# Mutations in a minibinder designed against a Rho-binding antiterminator

The target was the Rho-binding antiterminator from Prolixibacteraceae.

Target sequence: MKLPYLPVDLDFSEQIKKTISGNKPITVHYFEKKNEVETVKGLARKIAARNNGEFIVFENGEKIRLDRIIVFDGKPGPAYDEYDSYALACLDCMGGMD

Starting binder sequence: SRFEELIQELLELAKDFPPEAQKIVRKFIREVRENPKNTEEVRKIFFKYLAELSPYLSTEESKAVLKLFFKIQKALKEEKKKQ

Predicted starting complex, target first:
């Protein structure tokens, strides 16, 4: 499903840039689809701008839109509250259905 | 209780983790059982242990731990509402 891109906080963008400069593997949890949580581990290369938002690009080619990040390298991302609210509303569905 | 069921699921998942990660899981369980006072305290515990576990886990293990941590967090909130 296509979701409108919501610009992320400048502090979060700077956090990503600092983490990329550290040049070490990280773990990112994100919404791949509307309600589908996915995970990537590895080296992040850059932030790429496109018509539909900004993306973190991993060495393996994985691209993750910044506003869909739930947890970035052990810290809350822009979508953390969305996932938290969804989990509260349907506790067993999110964990048990996957 | 649902909280305790989820703790047992976490312990079962952790059986295959390296010893360092198993210690981290036990510390997490101890801290969440100490009855955190509010949502912000629970979030701090949650992120502290996600970050500490991350280097020891595969991608699939990391995803499973994330899902269990969120379930545990919600189960703790639900039990407090019933009190």
């Amino acid at each position: 499903m296509k979701l409108p891109y919501l610009p992320v906080d400048l502090d979060f963008s700077e956090q990503i840039k600092k983490t990329i400069s550290g040049n070490k593997p990280i773990t990112v949890h994100y919404f791949e689809k509307k309600n589908e949580v996915e995970t990537v581990k590895g080296l992040a290369r850059k932030i790429a701008a496109r018509n539909n938002g900004e993306f973190i690009v991993f060495e393996n080619g994985e691209k993750i839109r910044l506003d869909r990040i739930i947890v970035f390298d052990g810290k809350p991302g822009p979508a953390y509250d969305e996932y938290d609210s969804y989990a509260l509303a349907c506790l067993d569905c999110m964990g048990g259905m996957d | 209780s649902r909280f305790e069921e989820l703790i047992q699921e976490l312990l079962e998942l952790a059986k295959d983790f390296p010893p360092e990660a198993q210690k981290i899981v036990r510390k997490f369980i101890r801290e969440v059982r100490e009855n955190p006072k509010n949502t912000e305290e629970v979030r701090k515990i949650f992120f502290k242990y996600l970050a500490e576990l991350s280097p020891y886990l595969s991608t699939e293990e990391s995803k499973a731990v994330l899902k269990l941590f969120f379930k545990i967090q919600k189960a703790l909130k639900e039990e407090k509402k019933k009190q």

All structures and binding outcomes described here were computed, and none rests on an experimental measurement.

## K67D

In the starting design, Lys67 of the binder's fourth helix packed against target Asp98. Changing it to aspartate was predicted to weaken binding, and the mutation was dropped. The variant could not be placed reliably on the target. A carboxylate in place of the lysine may have been repelled by Asp98.

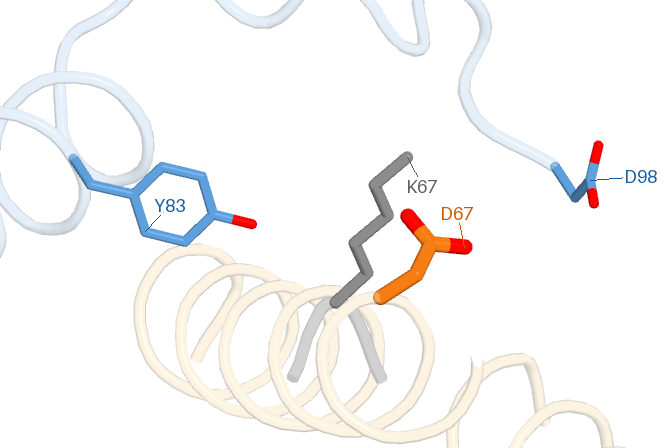
K67D is shown near target Tyr83 and Asp98, with the old side chain in gray, the new one in orange and target residues in blue. These views use one predicted model apiece and draw its polar contacts as dashes; a bond that most other predictions lack is treated as absent in the text.

## S54H

Ser54, in the binder's third helix, hydrogen-bonded to target Thr27 and made a backbone hydrogen bond with target Lys41. Predicted affinity was lower with histidine, so serine stayed. No dependable binding geometry emerged, possibly because the ring was too bulky to sit this close to the target's strands.

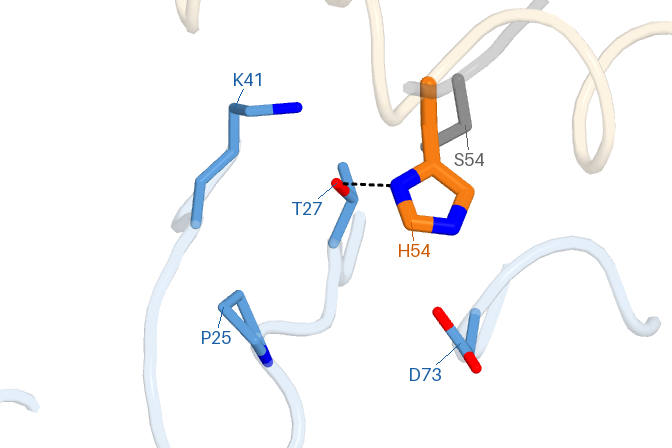
S54H is shown with target Pro25, Thr27, Lys41 and Asp73.

## A75I

Binder Ala75, in the fourth helix, had no consistent contact with the target. Isoleucine left the modelled interaction essentially unchanged and was not adopted. The larger side chain found no steady partner either. Neighboring binder Lys74 gained hydrogen bonds to the backbone of target Ala87 and Cys90, without evident benefit.

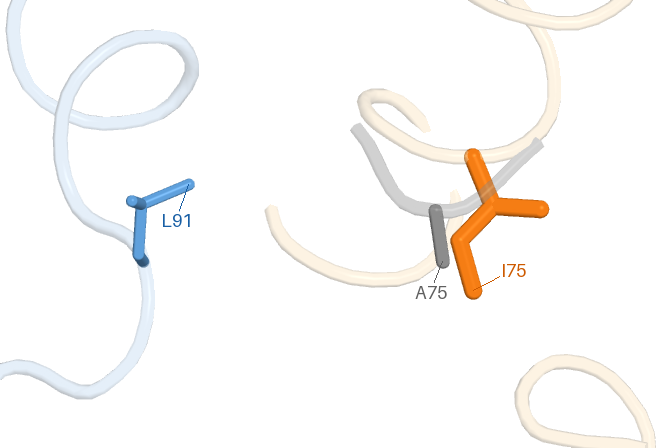
A75I is shown with target Leu91.

## L66S

Leu66, also in the binder's fourth helix, packed against target His29. With serine, the modelled interaction became much weaker, and leucine was retained. The variant's position on the target was uncertain. A small polar side chain probably could not replace the nonpolar surface that leucine laid against the histidine ring.

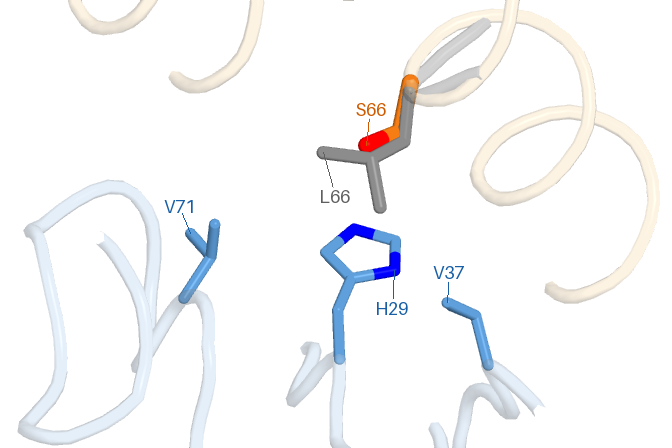
L66S, superimposed on the earlier design's pose, is shown with target His29, Val37 and Val71.

## R43N, L57F and K71I

This variant changed three binder residues. Arg43, in the third helix, packed on target Tyr80 and formed a salt bridge with Asp81. Leu57, in a loop, made a backbone hydrogen bond to target Lys41, while Lys71, in the fourth helix, only grazed target Leu91.

Together the mutations lowered predicted affinity, and none was kept. No reliable complex was obtained. Asparagine lacks arginine's reach and charge, which may have mattered, but the three effects could not be separated.

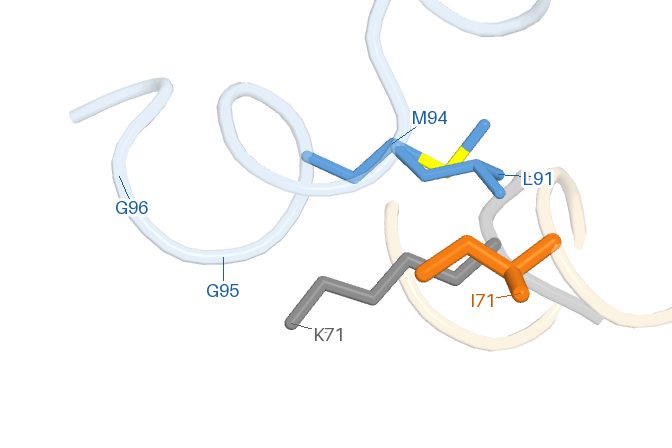
K71I is shown with target Leu91, Met94, Gly95 and Gly96.

## K63A

Binder Lys63, in the fourth helix, lay against target Glu38 and formed a salt bridge with it. Shortening it to alanine was predicted to weaken binding, and the starting sequence remained the working design. The variant lacked a well-defined binding mode. Since alanine offers neither a positive charge nor a long side chain, losing the pairing with Glu38 was a plausible cause.

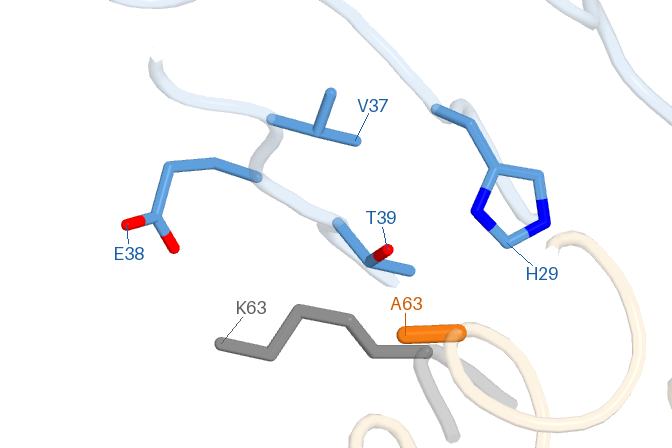
K63A is shown with target His29, Val37, Glu38 and Thr39.

## K74H

Lys74, in the binder's fourth helix, packed on the helical target residues Ala87, Leu88 and Leu91. The modelled interaction grew stronger with histidine, and this variant became the working design.

His74 preserved that packing, added contact with target Asp84 and hydrogen-bonded to its backbone. Elsewhere, binder Ser62 gained a hydrogen bond to target Lys41. A compact ring that can both pack and hydrogen-bond probably suited this largely nonpolar patch better than a flexible, charged lysine.

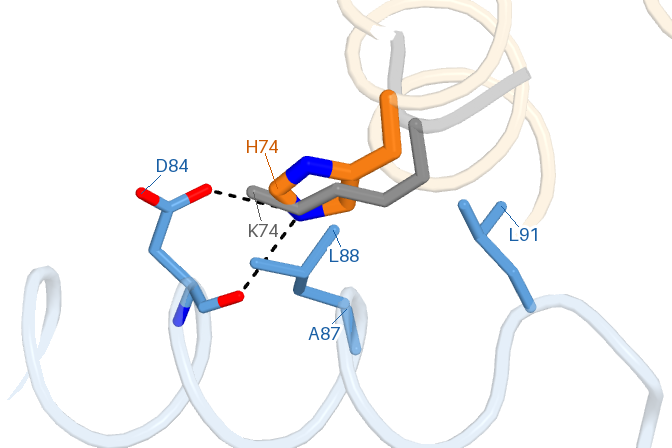
K74H is shown with target Asp84, Ala87, Leu88 and Leu91.

## T59V

Binder Thr59, near the start of the fourth helix, packed on target Thr39. Valine, similar in shape but without the hydroxyl, gave lower predicted affinity and was not carried forward from this variant.

Val59 contacted both Thr39 and Lys41 of the target, and binder Lys63 also reached Thr39. However, binder Ser62 lost its hydrogen bond to Lys41. In this background, the added packing may not have made up for that loss.

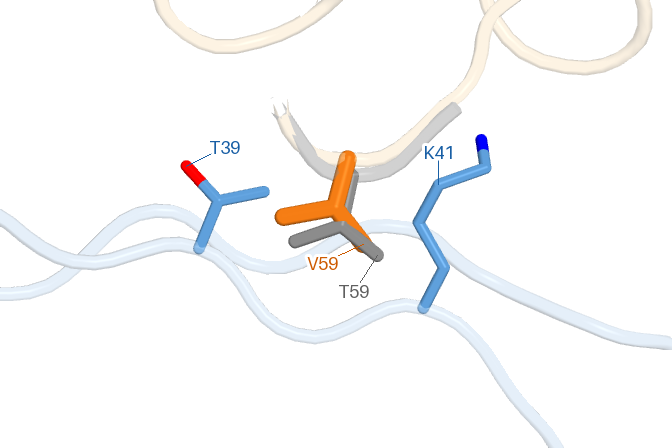
T59V is shown with target Thr39 and Lys41.

## F47R

Phe47, in the binder's third helix, rested on a patch formed by target Val71, Gly74, Lys75, Pro76 and Tyr80. Its replacement with arginine weakened the modelled interaction, so phenylalanine stayed.

Arg47 touched only Pro76 and Tyr80. Binder Arg43 also lost its packing on Tyr80, and binder Ser62 its hydrogen bond to target Lys41. A flat, nonpolar ring appeared to cover this patch better than a slender, charged side chain.

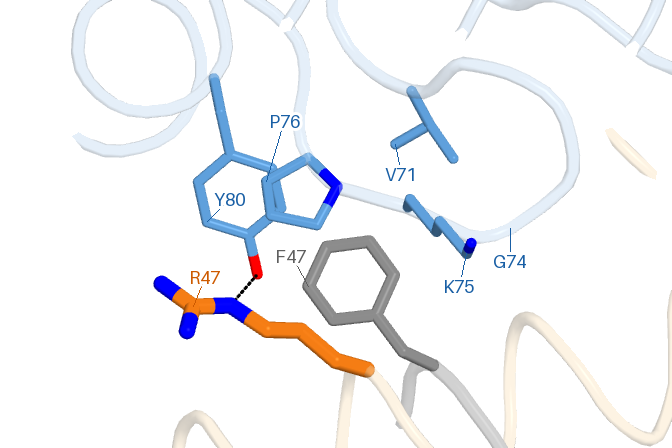
F47R is shown with target Val71, Gly74, Lys75, Pro76 and Tyr80.

## R43K, F47Y and K63V

In the working design, binder Arg43 packed on target Tyr80, binder Phe47 covered the patch around target Pro76, and binder Lys63 packed and formed a salt bridge with target Glu38. Mutating all three was predicted to weaken binding greatly, and the variant was discarded.

Its placement on the target was unresolved. Valine could not form the salt bridge, and the tyrosine hydroxyl or the lost arginine may have added to the cost, but no single mutation could be held responsible.

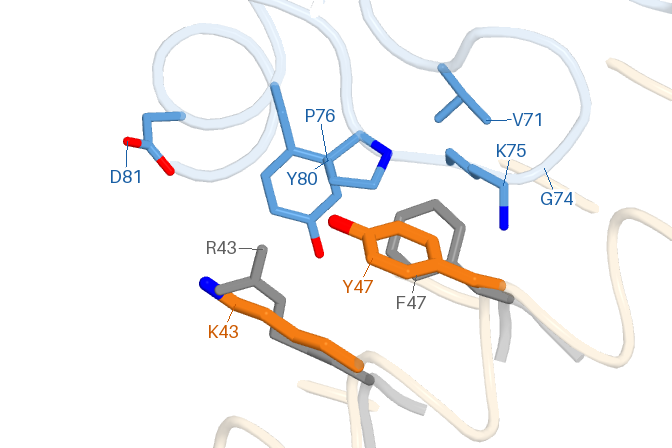
F47Y and R43K are shown with target Val71, Gly74, Lys75, Pro76, Tyr80 and Asp81.

## L66D

Binder Leu66, still packed against target His29, was next changed to aspartate. Predicted affinity fell sharply, and the working design was unchanged. No trustworthy bound arrangement was found. Beyond giving up leucine's packing, aspartate may have been costly to strip of water within the interface.

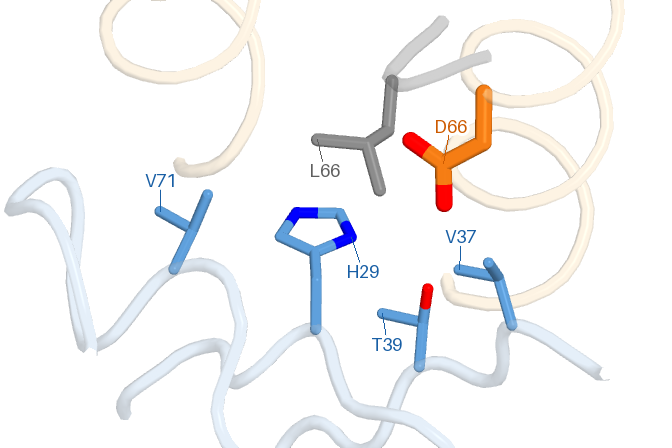
L66D is shown with target His29, Val37, Thr39 and Val71.

## R43V

This variant placed valine at binder position 43, where arginine packed on target Tyr80. The modelled interaction was weaker, and arginine was kept.

Val43 only brushed Tyr80, suggesting that the position needed a longer side chain. Binder Ser62 and Gln73 lost their hydrogen bonds to target Lys41 and Asp84, respectively. A new salt bridge from binder Arg2 to target Asp92, and packing of binder Lys71 on target Leu91, apparently did not compensate.

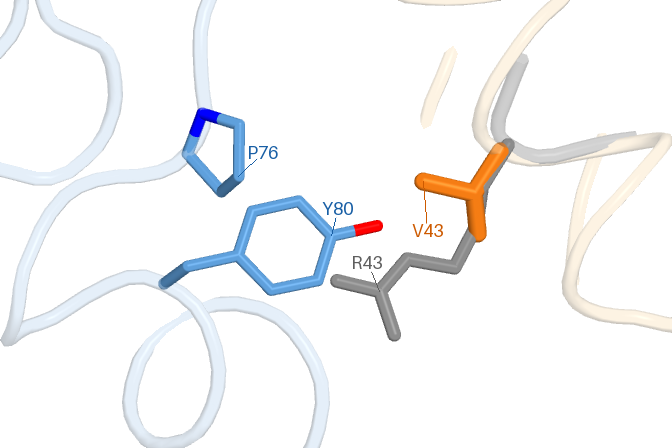
R43V is shown with target Pro76 and Tyr80.

## L66N

Asparagine, close to leucine in size but polar, replaced binder Leu66 opposite target His29. It was predicted to weaken binding substantially and was not retained. Again, the complex could not be modelled with confidence. Because serine, aspartate and asparagine fared alike, the loss of nonpolar packing seemed a likelier explanation than charge alone.

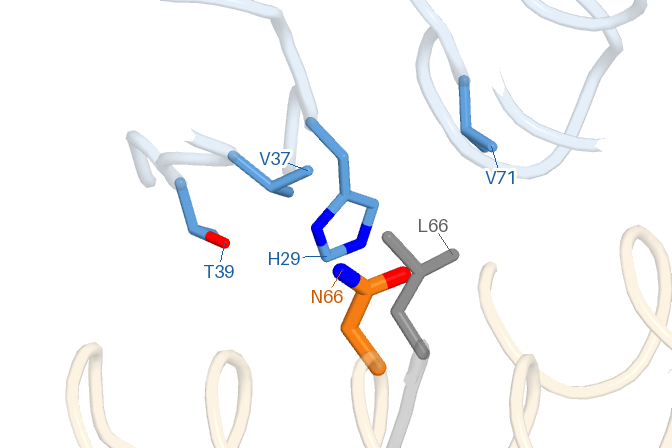
L66N is shown with target His29, Val37, Thr39 and Val71.

## S54D

In the working design, binder Ser54 hydrogen-bonded to target Thr27 and Lys41, and also made a backbone hydrogen bond with Lys41. Predicted affinity was higher with aspartate, which joined His74 in the new working design.

Asp54 packed on Thr27, kept the backbone bond with Lys41 and formed a hydrogen bond to target His29. Binder Leu50 and Lys63 gained packing on target Val71 and Val37, respectively. A short carboxylate probably reached His29 without the crowding suspected for histidine at this position.

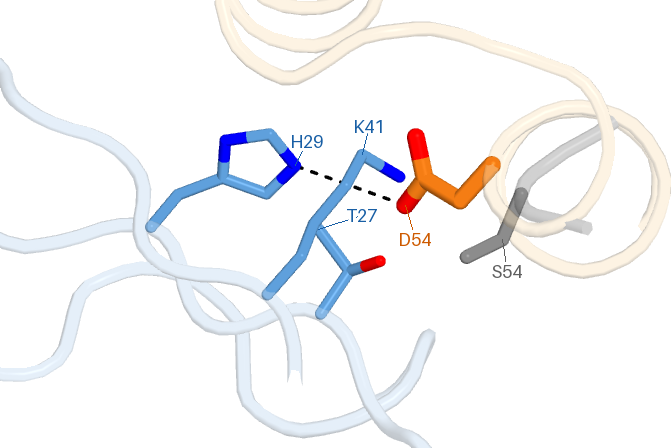
S54D is shown with target Thr27, His29 and Lys41.

## T59V, V65A and E78K

All three mutations lay in the binder's fourth helix. Thr59 packed on target Thr39, Val65 had no regular target contact, and Glu78 lightly touched target Leu88 and Leu91. The combination was predicted to strengthen binding, and all three were carried forward.

Val59 packed on target Thr39 and Lys41, Ala65 stayed clear of the target, and Lys78 packed on Leu91. This time binder Ser62 kept its hydrogen bond to Lys41. Lysine may also have suited the acidic residues along the target helix better than glutamate. Since T59V alone had lowered predicted affinity, the gain could have come from the other two mutations or from the new Asp54 background.

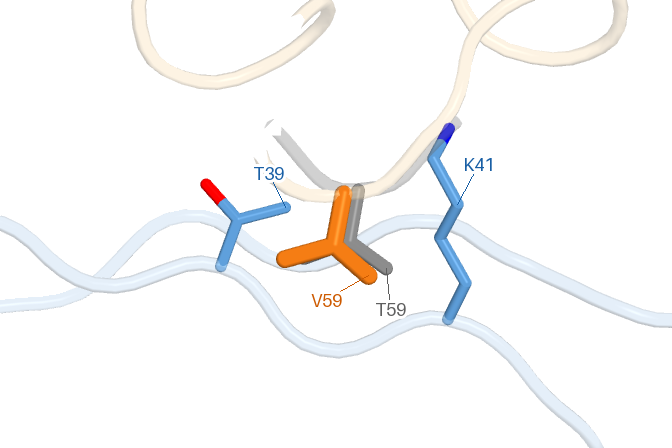
T59V is shown with target Thr39 and Lys41.

## I7A, E12K and F46I

Binder Ile7 and Glu12, in the first helix, and Phe46, in the third, made no sustained contact with the target. Changing them together made the modelled interaction weaker, and the variant was set aside.

The new residues had no steady target contacts either. Packing was lost between binder Phe47 and target Gly74, binder Lys63 and target Val37, and binder Phe70 and target Asp84, although binder Lys77 gained a salt bridge with Asp84. Smaller side chains at positions 7 and 46 may have loosened the helical bundle, but this was not tested separately.

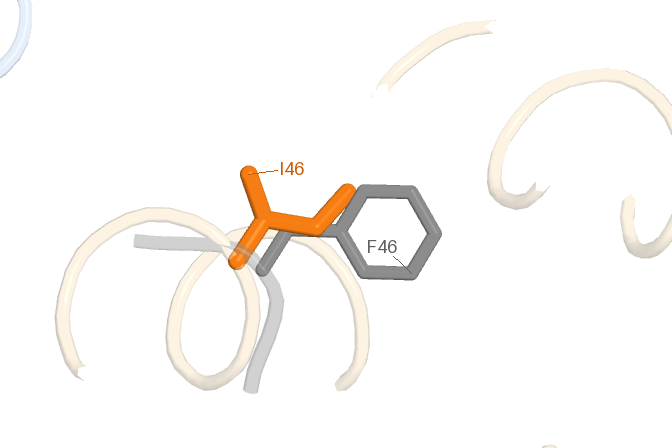
F46I is shown, with no target residue close enough to be drawn.

## R2Q, K63P and L66F

Arg2, in the binder's first helix, packed on target Leu91. Binder Lys63 packed on target Val37 and formed a salt bridge with Glu38, and binder Leu66 packed on target His29. The triple variant had much lower predicted affinity and was not adopted.

Gln2 still touched Leu91, while Pro63 packed on target Thr39 and made no salt bridge. Phe66 spread across target His29, Val37, Ile70, Val71 and Tyr83. Binder Val59 lost its contact with Thr39, and binder Gln73 its hydrogen bond to target Asp84. Proline may have distorted the fourth helix, or phenylalanine may have crowded the interface despite its broader contact; the variant did not distinguish between these possibilities.

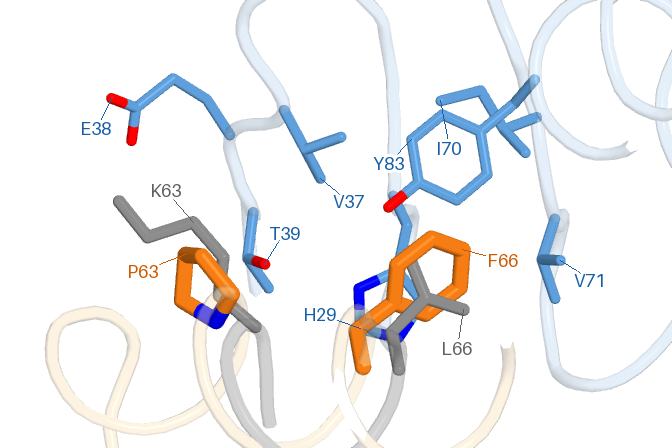
L66F and K63P are shown with target His29, Val37, Glu38, Thr39, Ile70, Val71 and Tyr83.

## I72H

Binder Ile72, in the fourth helix, had no persistent contact with the target. With histidine, the modelled interaction became far weaker, and isoleucine was retained.

His72 did not engage the target either, but other contacts shifted. Binder Asp54 lost its hydrogen bond to target His29, binder Leu50 moved from target Val71 to Gly74, and binder Lys63 moved from target Val37 to Thr39. Binder Leu66 gained contact with target Tyr83. The effect was probably indirect, perhaps through disturbed packing between the binder's own helices.

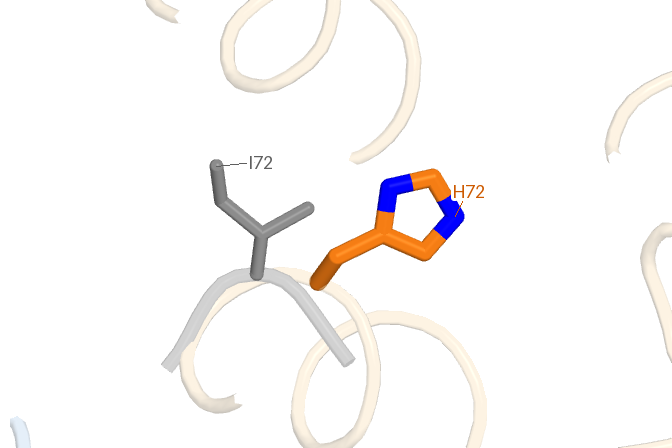
I72H is shown, with no target residue close enough to be drawn.

## The final design

The best design overall carried S54D, T59V, V65A, K74H and E78K. Its predicted affinity was much higher than that of the starting design, and its interface was modelled with confidence.

Final binder sequence: SRFEELIQELLELAKDFPPEAQKIVRKFIREVRENPKNTEEVRKIFFKYLAELDPYLSVEESKAALKLFFKIQHALKKEKKKQ

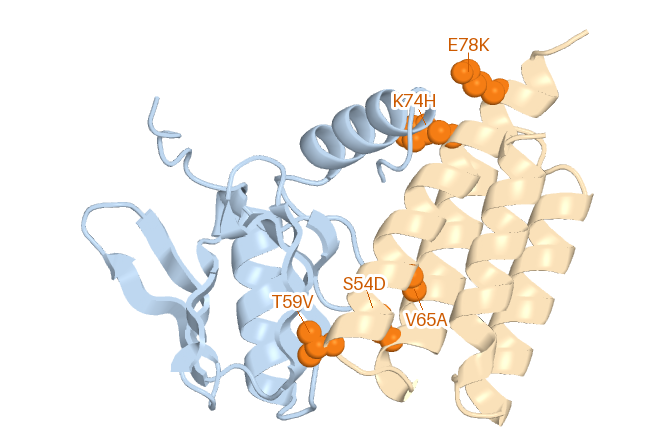
The whole final complex is shown with the target in pale blue, the binder in pale orange and the side chains that differ from the start as orange spheres.

## What the predictions favored

The binder's third and fourth helices carried most of the interface. Against the target's strands, the predictions favored leucine at binder position 66 to pack on His29, aspartate at 54 to hydrogen-bond with His29, and lysine at 63 to pair with Glu38. Binder Leu57, Val59 and Ser62 gathered around target Lys41, although valine at 59 was favorable only in combination.

Around target Pro76 and Tyr80, they favored phenylalanine at binder position 47 and the long arginine side chain at 43. Along the target helix, histidine at binder position 74 combined packing on Ala87 and Leu88 with hydrogen bonds to Asp84. Binder Phe70 and Gln73 also engaged this helix but were never varied, and binder Arg2, Lys71, Ala75 and Lys78 packed on target Leu91.

The predictions argued most strongly against polar residues at binder position 66 and histidine at 72. They also disfavored histidine at 54, arginine at 47, valine at 43, aspartate at 67 and removal of the lysine at 63. Broader contact alone did not ensure higher predicted affinity, and nonpolar residues away from the target, such as binder Ile72, appeared worth preserving to hold the binding helices in place.